# Side-chain swaps in a minibinder for a hemerythrin-like protein

The target is a hemerythrin-like domain-containing protein from Propionibacteriales.

Target sequence: MDDSTMLELWDRVTGHVSFLVHDLMPFVSVEEEILYPALAVAADTATPVDVLRAHQVEISRLAAELDEGRRSLPLGEEAGWRAVRRTLAGVHAIARLYFTVEDEVILPLLESDLDPHEAEELEDALRAVARTNTTSHDFQQA

Starting binder: LFFLYLFLIYVILGGASDERFEFLKEFVLEETKDNEENKKEAKEIVKIAEKEREKAKLRKALQ

Predicted structure:
Amino acid sequence: MDDSTMLELWDRVTGHVSFLVHDLMPFVSVEEEILYPALAVAADTATPVDVLRAHQVEISRLAAELDEGRRSLPLGEEAGWRAVRRTLAGVHAIARLYFTVEDEVILPLLESDLDPHEAEELEDALRAVARTNTTSHDFQQA
Amino acid sequence: LFFLYLFLIYVILGGASDERFEFLKEFVLEETKDNEENKKEAKEIVKIAEKEREKAKLRKALQ
């Protein structure tokens, strides 16, 4: 793998880490605070919440793995960069699956218990948090 | 595609740069490329997101 190809991979990894850290993970955190309690009630079980949390854990782990590889792997360490490339494909797959599960499984469960007024309240809550979340930090040391 | 829409709106209101917004649009279109009905809906969602982003830029410029 030549230096030009490794720089392109480094750029893609950097973009994906930014997407995960600044966009996806904060969105999922807001969903955890607002959506997950309502989902557990609607489904009458914690199982759908547990599935979403498992995705959240993997997203966080892969983000950390990408960021560490980006920061610490030498350009000449081809085996390390091949592993980073596989992790990058995994990130794309898990992010895609997360939204597929939400839109195809979670939404029908919520629609049986959410009327249009409640759906509007959820959207309004997400909009309000987005406006205050300019730093995207949730550093609770509880 | 409701949650993808919410995700786009969340990112836009949080002040995404042009680069992050373009990356996000590509993510949405890639997520839906395997289903023609979802692909059509994703294009509509991206249009709405672009309008919301232009409104957000105008609000910032007026502050």
């Amino acid at each position: 793998m030549d230096d030009s190809t490794m720089l392109e991979l480094w750029d893609r990894v950097t973009g994906h880490v930014s997407f995960l850290v600044h966009d996806l993970m904060p969105f999922v955190s807001v969903e955890e605070e607002i959506l997950y309690p309502a989902l557990a009630v609607a489904a009458d079980t914690a199982t759908p919440v547990d599935v979403l949390r498992a995705h959240q854990v993997e997203i966080s782990r892969l983000a950390a793995e990408l960021d560490e590889g980006r920061r610490s792997l030498p350009l000449g360490e081809e085996a390390g960069w091949r592993a980073v490339r596989r992790t990058l494909a995994g990130v794309h797959a898990i992010a895609r699956l997360y939204f597929t599960v939400e839109d195809e499984v979670i939404l029908p469960l919520l629609e049986s218990d959410l009327d249009p007024h409640e759906a509007e309240e959820l959207e309004d809550a997400l909009r309000a948090v987005a406006r205050t979340n300019t730093t995207s930090h949730d550093f609770q040391q509880a | 595609l409701f949650f993808l829409y919410l995700f786009l709106i969340y990112v836009i209101l949080g002040g995404a740069s042009d680069e992050r917004f373009e990356f996000l649009k590509e993510f949405v279109l890639e997520e839906t490329k395997d289903n023609e009905e979802n692909k059509k809906e994703a294009k509509e969602i991206v249009k709405i997101a672009e309008k919301e982003r232009e409104k957000a830029k105008l609000r910032k410029a007026l502050q």

Every structure and every effect on binding here is a model's prediction, not a measurement.

## F3I

Can isoleucine replace F3 in the binder's first helix? The model finds this variant less likely to bind than its parent, the best design so far. F3 rests against target L35, E102, D103 and L107. With isoleucine, the binder cannot be placed reliably, so a need for the ring is only an inference.

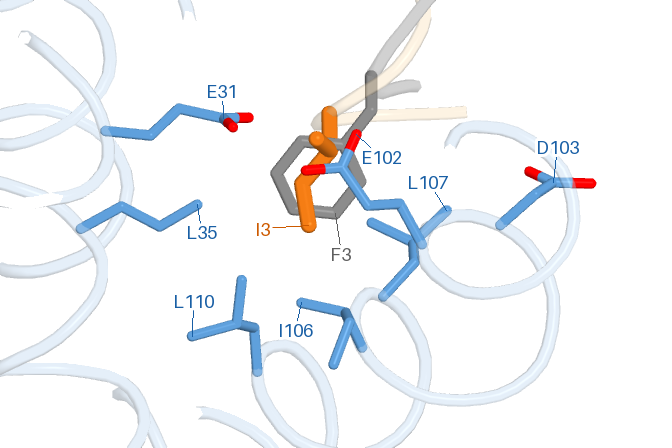
F3I beside target L35, E102, D103 and L107, with the old side chain gray, the new one orange and target residues blue. In every panel, a dashed line is a polar contact in that particular model; the text follows the consensus of the predictions, so the two can differ.

## F27E

What about glutamate at binder position 27, in the second helix? Binding is predicted to be less likely. The variant has no dependable structure, but the original ring meets target F19, A95 and F99, a nonpolar patch that probably suits a charge poorly.

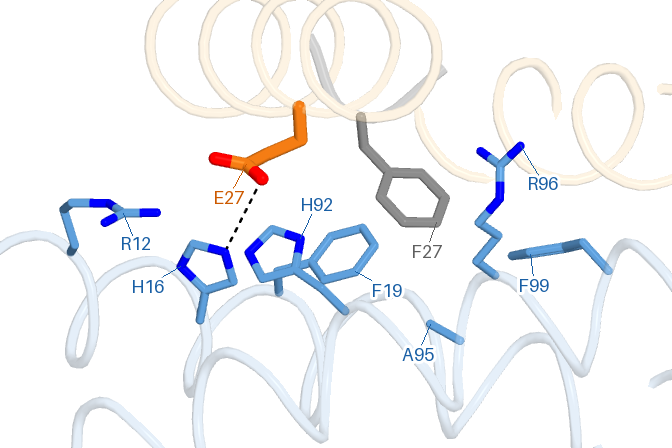
F27E near target F19, A95 and F99.

## F3H

Would histidine serve at position 3? By the model, this design is less likely to bind, and the starting binder remains the parent. Its placement is uncertain, though a smaller, more polar ring may be a poor partner for target L35 and L107.

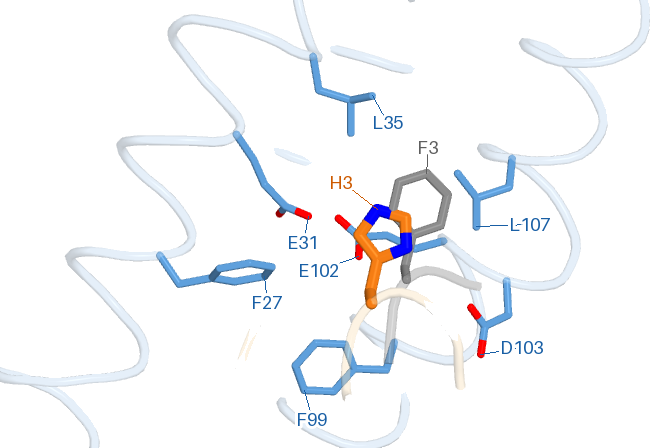
F3H with target L35, E102, D103 and L107.

## E31I

What happens when the binder's E31, in the second helix, becomes isoleucine? The model rates it far more likely to bind, and it becomes the parent.

Glutamate forms a salt bridge with target R96 and a hydrogen bond to T100. Isoleucine gives up both and nestles among target H92, A95, R96 and F99. Covering this partly nonpolar surface is probably worth more than polar bonds that must compete with water.

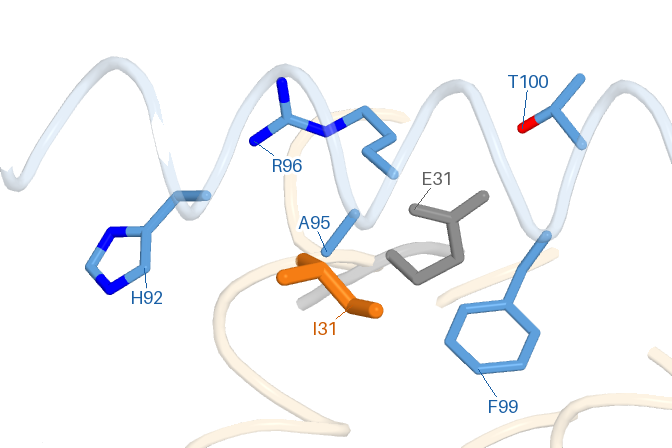
E31I among target H92, A95, R96, F99 and T100.

## I31M

How does methionine compare with the new isoleucine? It leaves the design less likely to bind in the model. It reaches target R96 and F99 but loses H92 and A95, even as binder F27 picks up target F99. A flexible chain may fill this spot less snugly than a compact, branched one.

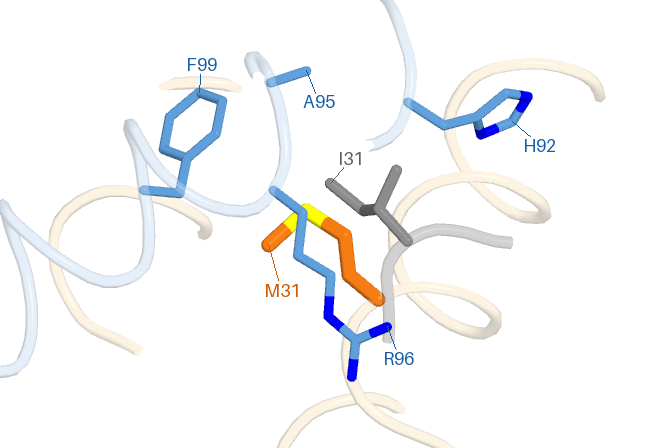
I31M beside target H92, A95, R96 and F99.

## F2Y

Does adding a hydroxyl to F2, at the start of the first helix, matter? The predicted chance of binding is about unchanged, so the parent stays. Tyrosine keeps the backbone hydrogen bond to target D103 and the contact with L107, while a touch on E123 becomes a hydrogen bond. That bond may merely replace one with water.

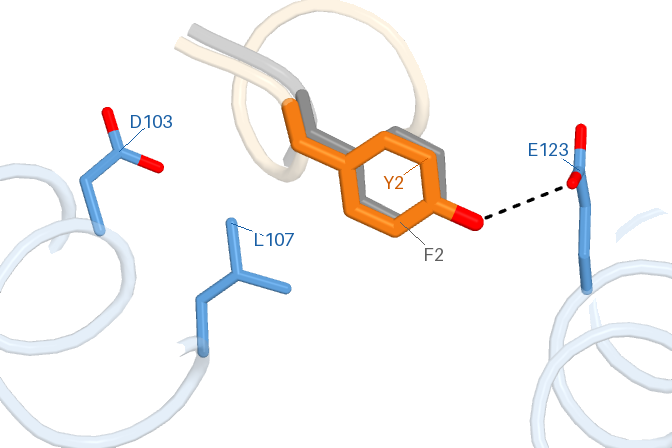
F2Y with target D103, L107 and E123.

## G14N

What if G14, late in the first helix, becomes asparagine? The model finds binding about as likely as before, and glycine stays. Its backbone hydrogen bond to target T134 gives way to faint contacts with A130, N133 and T134, perhaps an even trade.

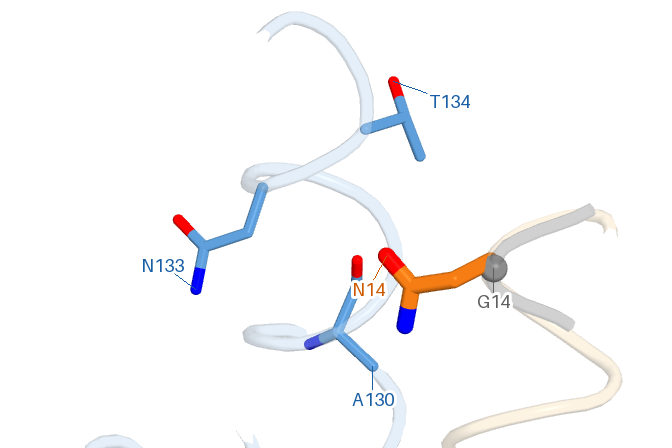
G14N near target A130, N133 and T134.

## G14Y

Is there room for tyrosine in the same place? This step makes binding less likely, by the model. The hydrogen bond to target T134 disappears, and the ring finds no lasting contact that might compensate.

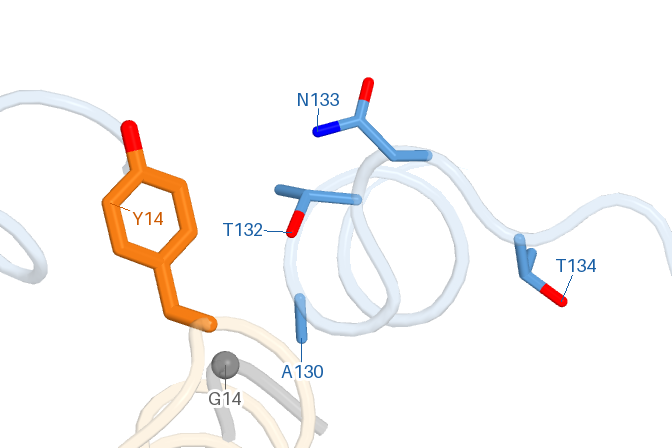
G14Y alongside target A130, N133 and T134.

## F7Y

How does tyrosine fare in place of F7, midway along the first helix? The design is predicted to be far less likely to bind. Both rings sit among target F19, D23, L24, F27 and F99, and tyrosine even adds a hydrogen bond to the backbone of target L24.

The contacts alone do not explain the drop. Possibly this enclosed, mostly hydrophobic pocket is too tight for a hydroxyl, or one bond cannot repay the cost of stripping away its water.

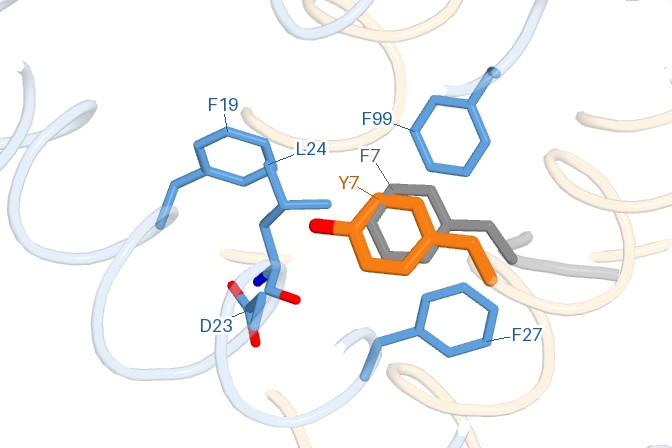
F7Y amid target F19, D23, L24, F27 and F99.

## F3Y

And tyrosine at position 3? The model judges it less likely to bind. It retains target L35, E102 and L107 and the backbone bond to D103, and adds F99, so no lost contact accounts for the result. As with histidine, extra polarity may be unwelcome.

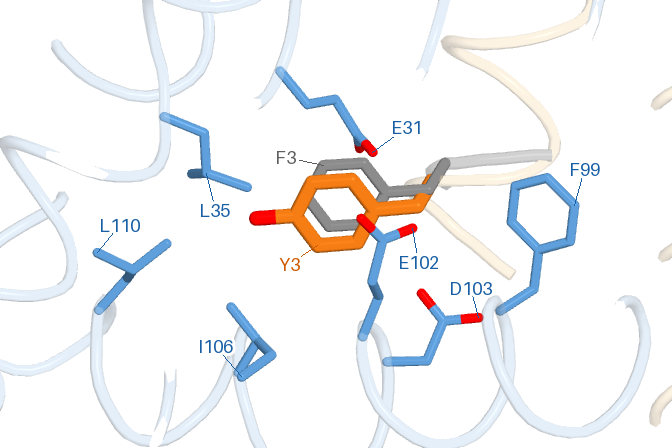
F3Y next to target L35, F99, E102 and D103.

## I31L

Is leucine interchangeable with its isomer at position 31? Binding becomes less likely in the prediction. Leucine holds only target R96, letting go of H92, A95 and F99. New links from binder Y5 to target E123 and binder E52 to target R127 do not make up the difference. Where the side chain branches seems to matter.

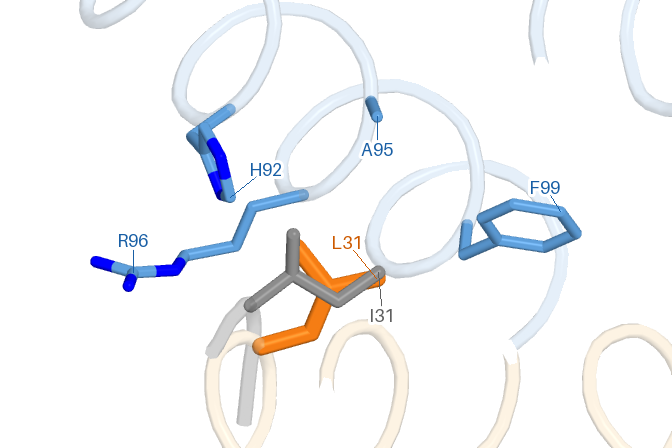
I31L with target H92, A95, R96 and F99.

## F23W

What does a larger ring do at position 23, in the second helix? With tryptophan, the modelled binder is less likely to bind. Phenylalanine lies across target G15, H16 and F19, whereas tryptophan misses G15, perhaps because it is too broad to settle against the backbone there.

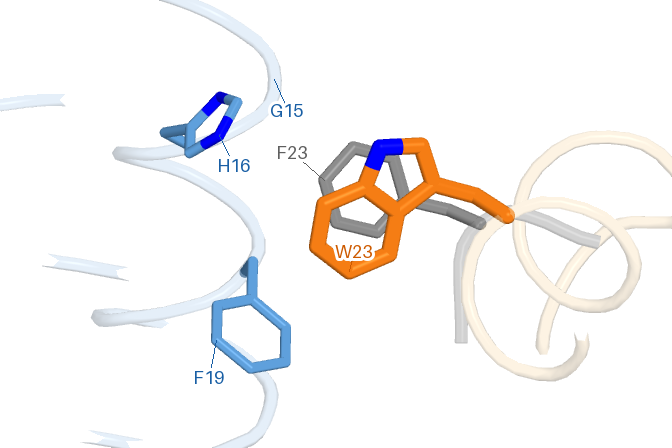
F23W beside target G15, H16 and F19.

## E30D

Can E30, also in the second helix, be shortened to aspartate? The swap lowers the predicted likelihood of binding. Contact with target H92 is exchanged for a salt bridge to R96, suggesting again that pairing charges with this arginine is worth little.

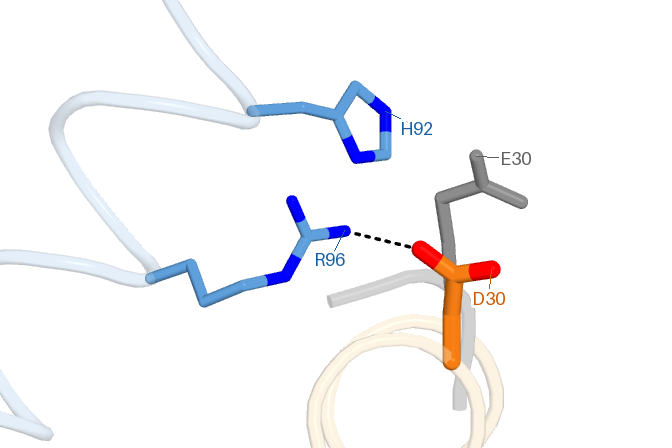
E30D with target H92 and R96.

## F7R

What follows from putting arginine at position 7? The model calls this design far less likely to bind and gives it no trustworthy placement. A positive charge is presumably costly to bury where phenylalanine meets target F19, L24, F27 and F99.

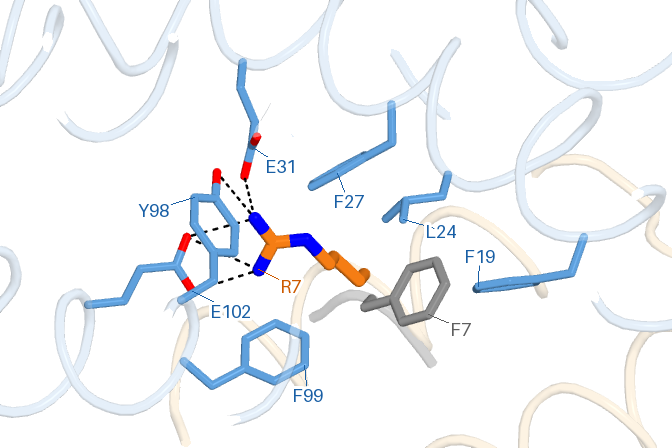
F7R among target F19, L24, F27 and F99.

## G14F

Does phenylalanine suit position 14? It is less likely to bind than the parent, the model says. The ring reaches target F139, but the backbone bond to T134 is gone. Together with tyrosine's result, this hints that large rings fit poorly here.

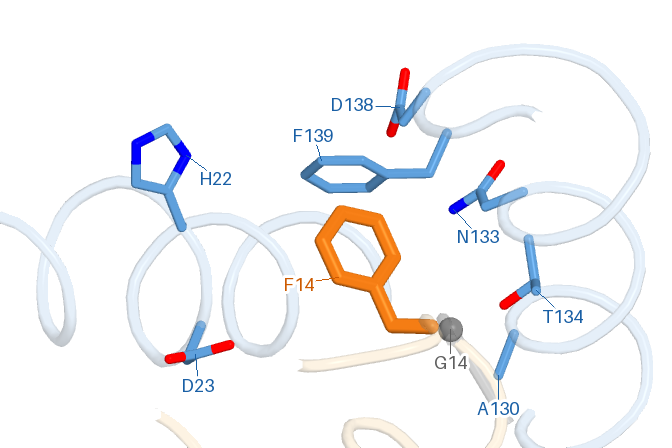
G14F near target A130, N133, T134 and F139.

## E30L

How about nonpolar leucine at position 30? Binding comes out less likely in the model. Leucine leans on target H92 just as glutamate does, so the contacts offer no explanation. With aspartate also falling short, both length and charge may count.

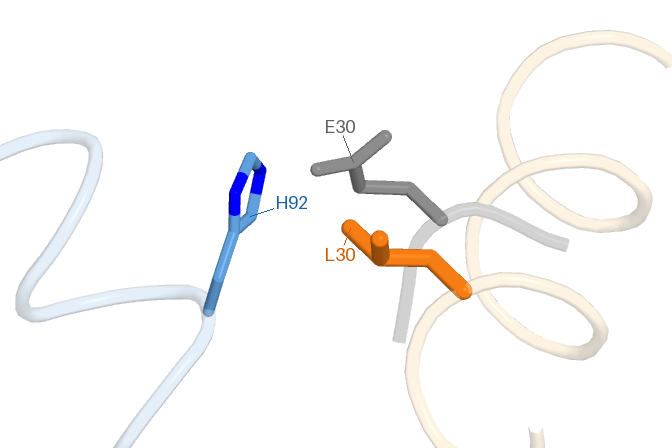
E30L beside target H92.

## F23L

Could the smaller leucine take over at position 23? The prediction is that it makes binding less likely. Target G15, H16 and F19 all remain in contact, leaving the cause unclear. Phenylalanine's flat ring may simply match this surface better than leucine or tryptophan does.

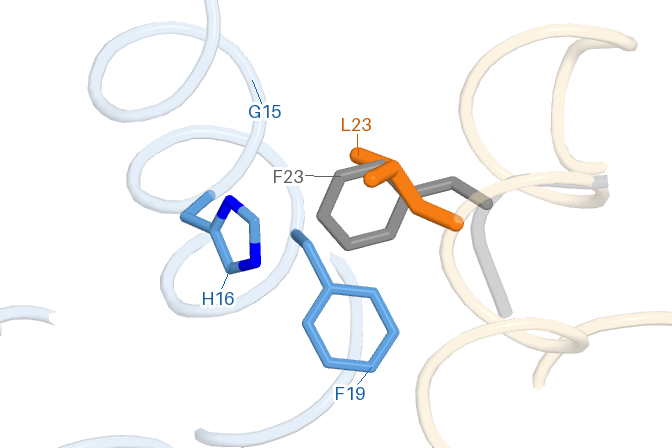
F23L against target G15, H16 and F19.

## G14T

What does threonine do at position 14? By the model, the design is more likely to bind, and G14T joins E31I in the parent. Glycine's backbone bond to target T134 is lost, and threonine only grazes A130, N133, T134 and T135.

Such light contacts hardly explain the gain, since asparagine makes similar ones without benefit. Threonine's compact, branched shape may fit the space better or restrain the local backbone.

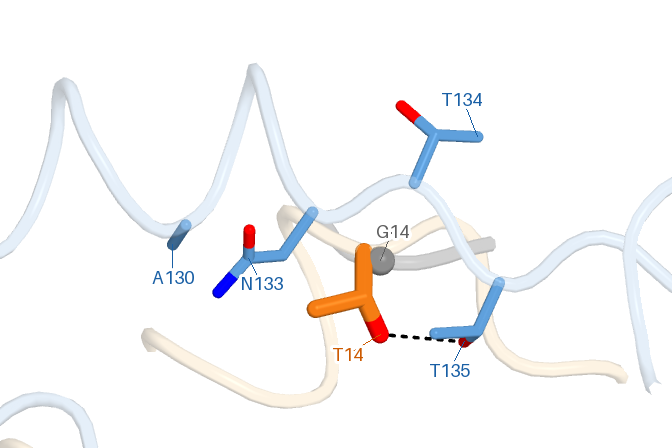
G14T with target A130, N133, T134 and T135.

## L24A

What comes of trimming the binder's L24, in the second helix, to alanine? This step makes binding more likely in the model, and it is kept. Leucine presses on target F19, which alanine just brushes. Elsewhere, binder F3 gains packing against target D103 and binder F27 reaches target V91, while binder Y10 loses target V30. A small, helix-friendly residue may let the helices settle differently on the target.

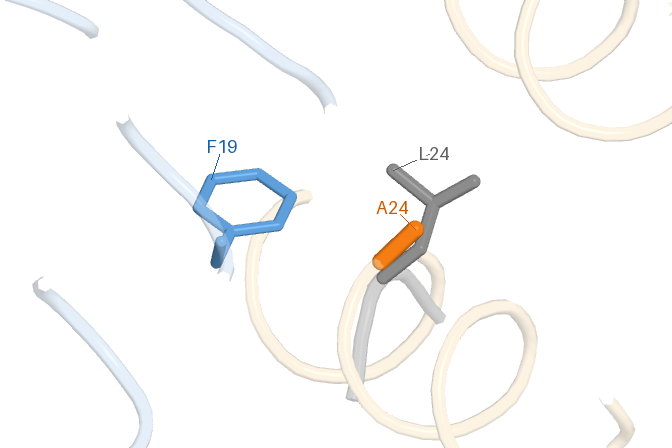
L24A next to target F19.

## E31I/G14T/L24A and what the target wants

The best design carries E31I/G14T/L24A and is predicted to be far more likely to bind than the start, with a confidently modelled interface.

Final binder: LFFLYLFLIYVILTGASDERFEFAKEFVLEITKDNEENKKEAKEIVKIAEKEREKAKLRKALQ

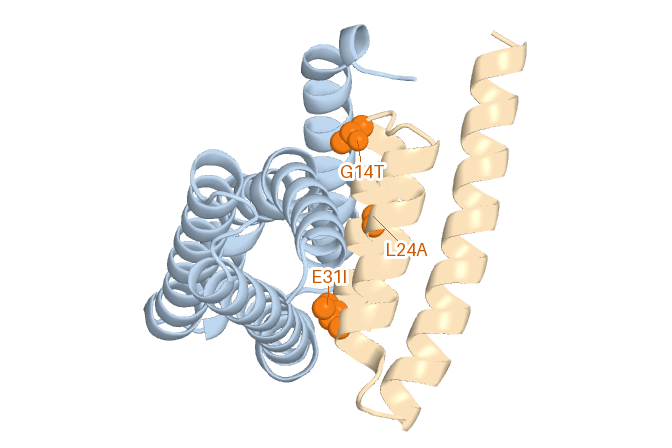
The whole final complex, with the target pale blue, the binder pale orange and the side chains of E31I/G14T/L24A as orange spheres.

The predictions favor an interface built on binder phenylalanines: F3 against target L35 and L107, F7 in the pocket lined by target F19, L24, F27 and F99, F23 over target G15 and H16, and binder F27 beside target F19 and A95. Every replacement tried at these positions does worse, most sharply at 7. Binder Y10 hydrogen-bonds to target N133 and binder R20 forms a salt bridge with target D23, though neither is tested.

Around that core, the model prefers isoleucine at binder position 31, covering target H92, A95 and R96, along with glutamate at 30, compact threonine at 14 and alanine over leucine at 24. It disfavors charges or polar groups in place of the core rings, large aromatics at 14, and hydrophobic residues of a different shape at 23 or 31. On this surface, a close nonpolar fit appears to matter more than an extra hydrogen bond or salt bridge.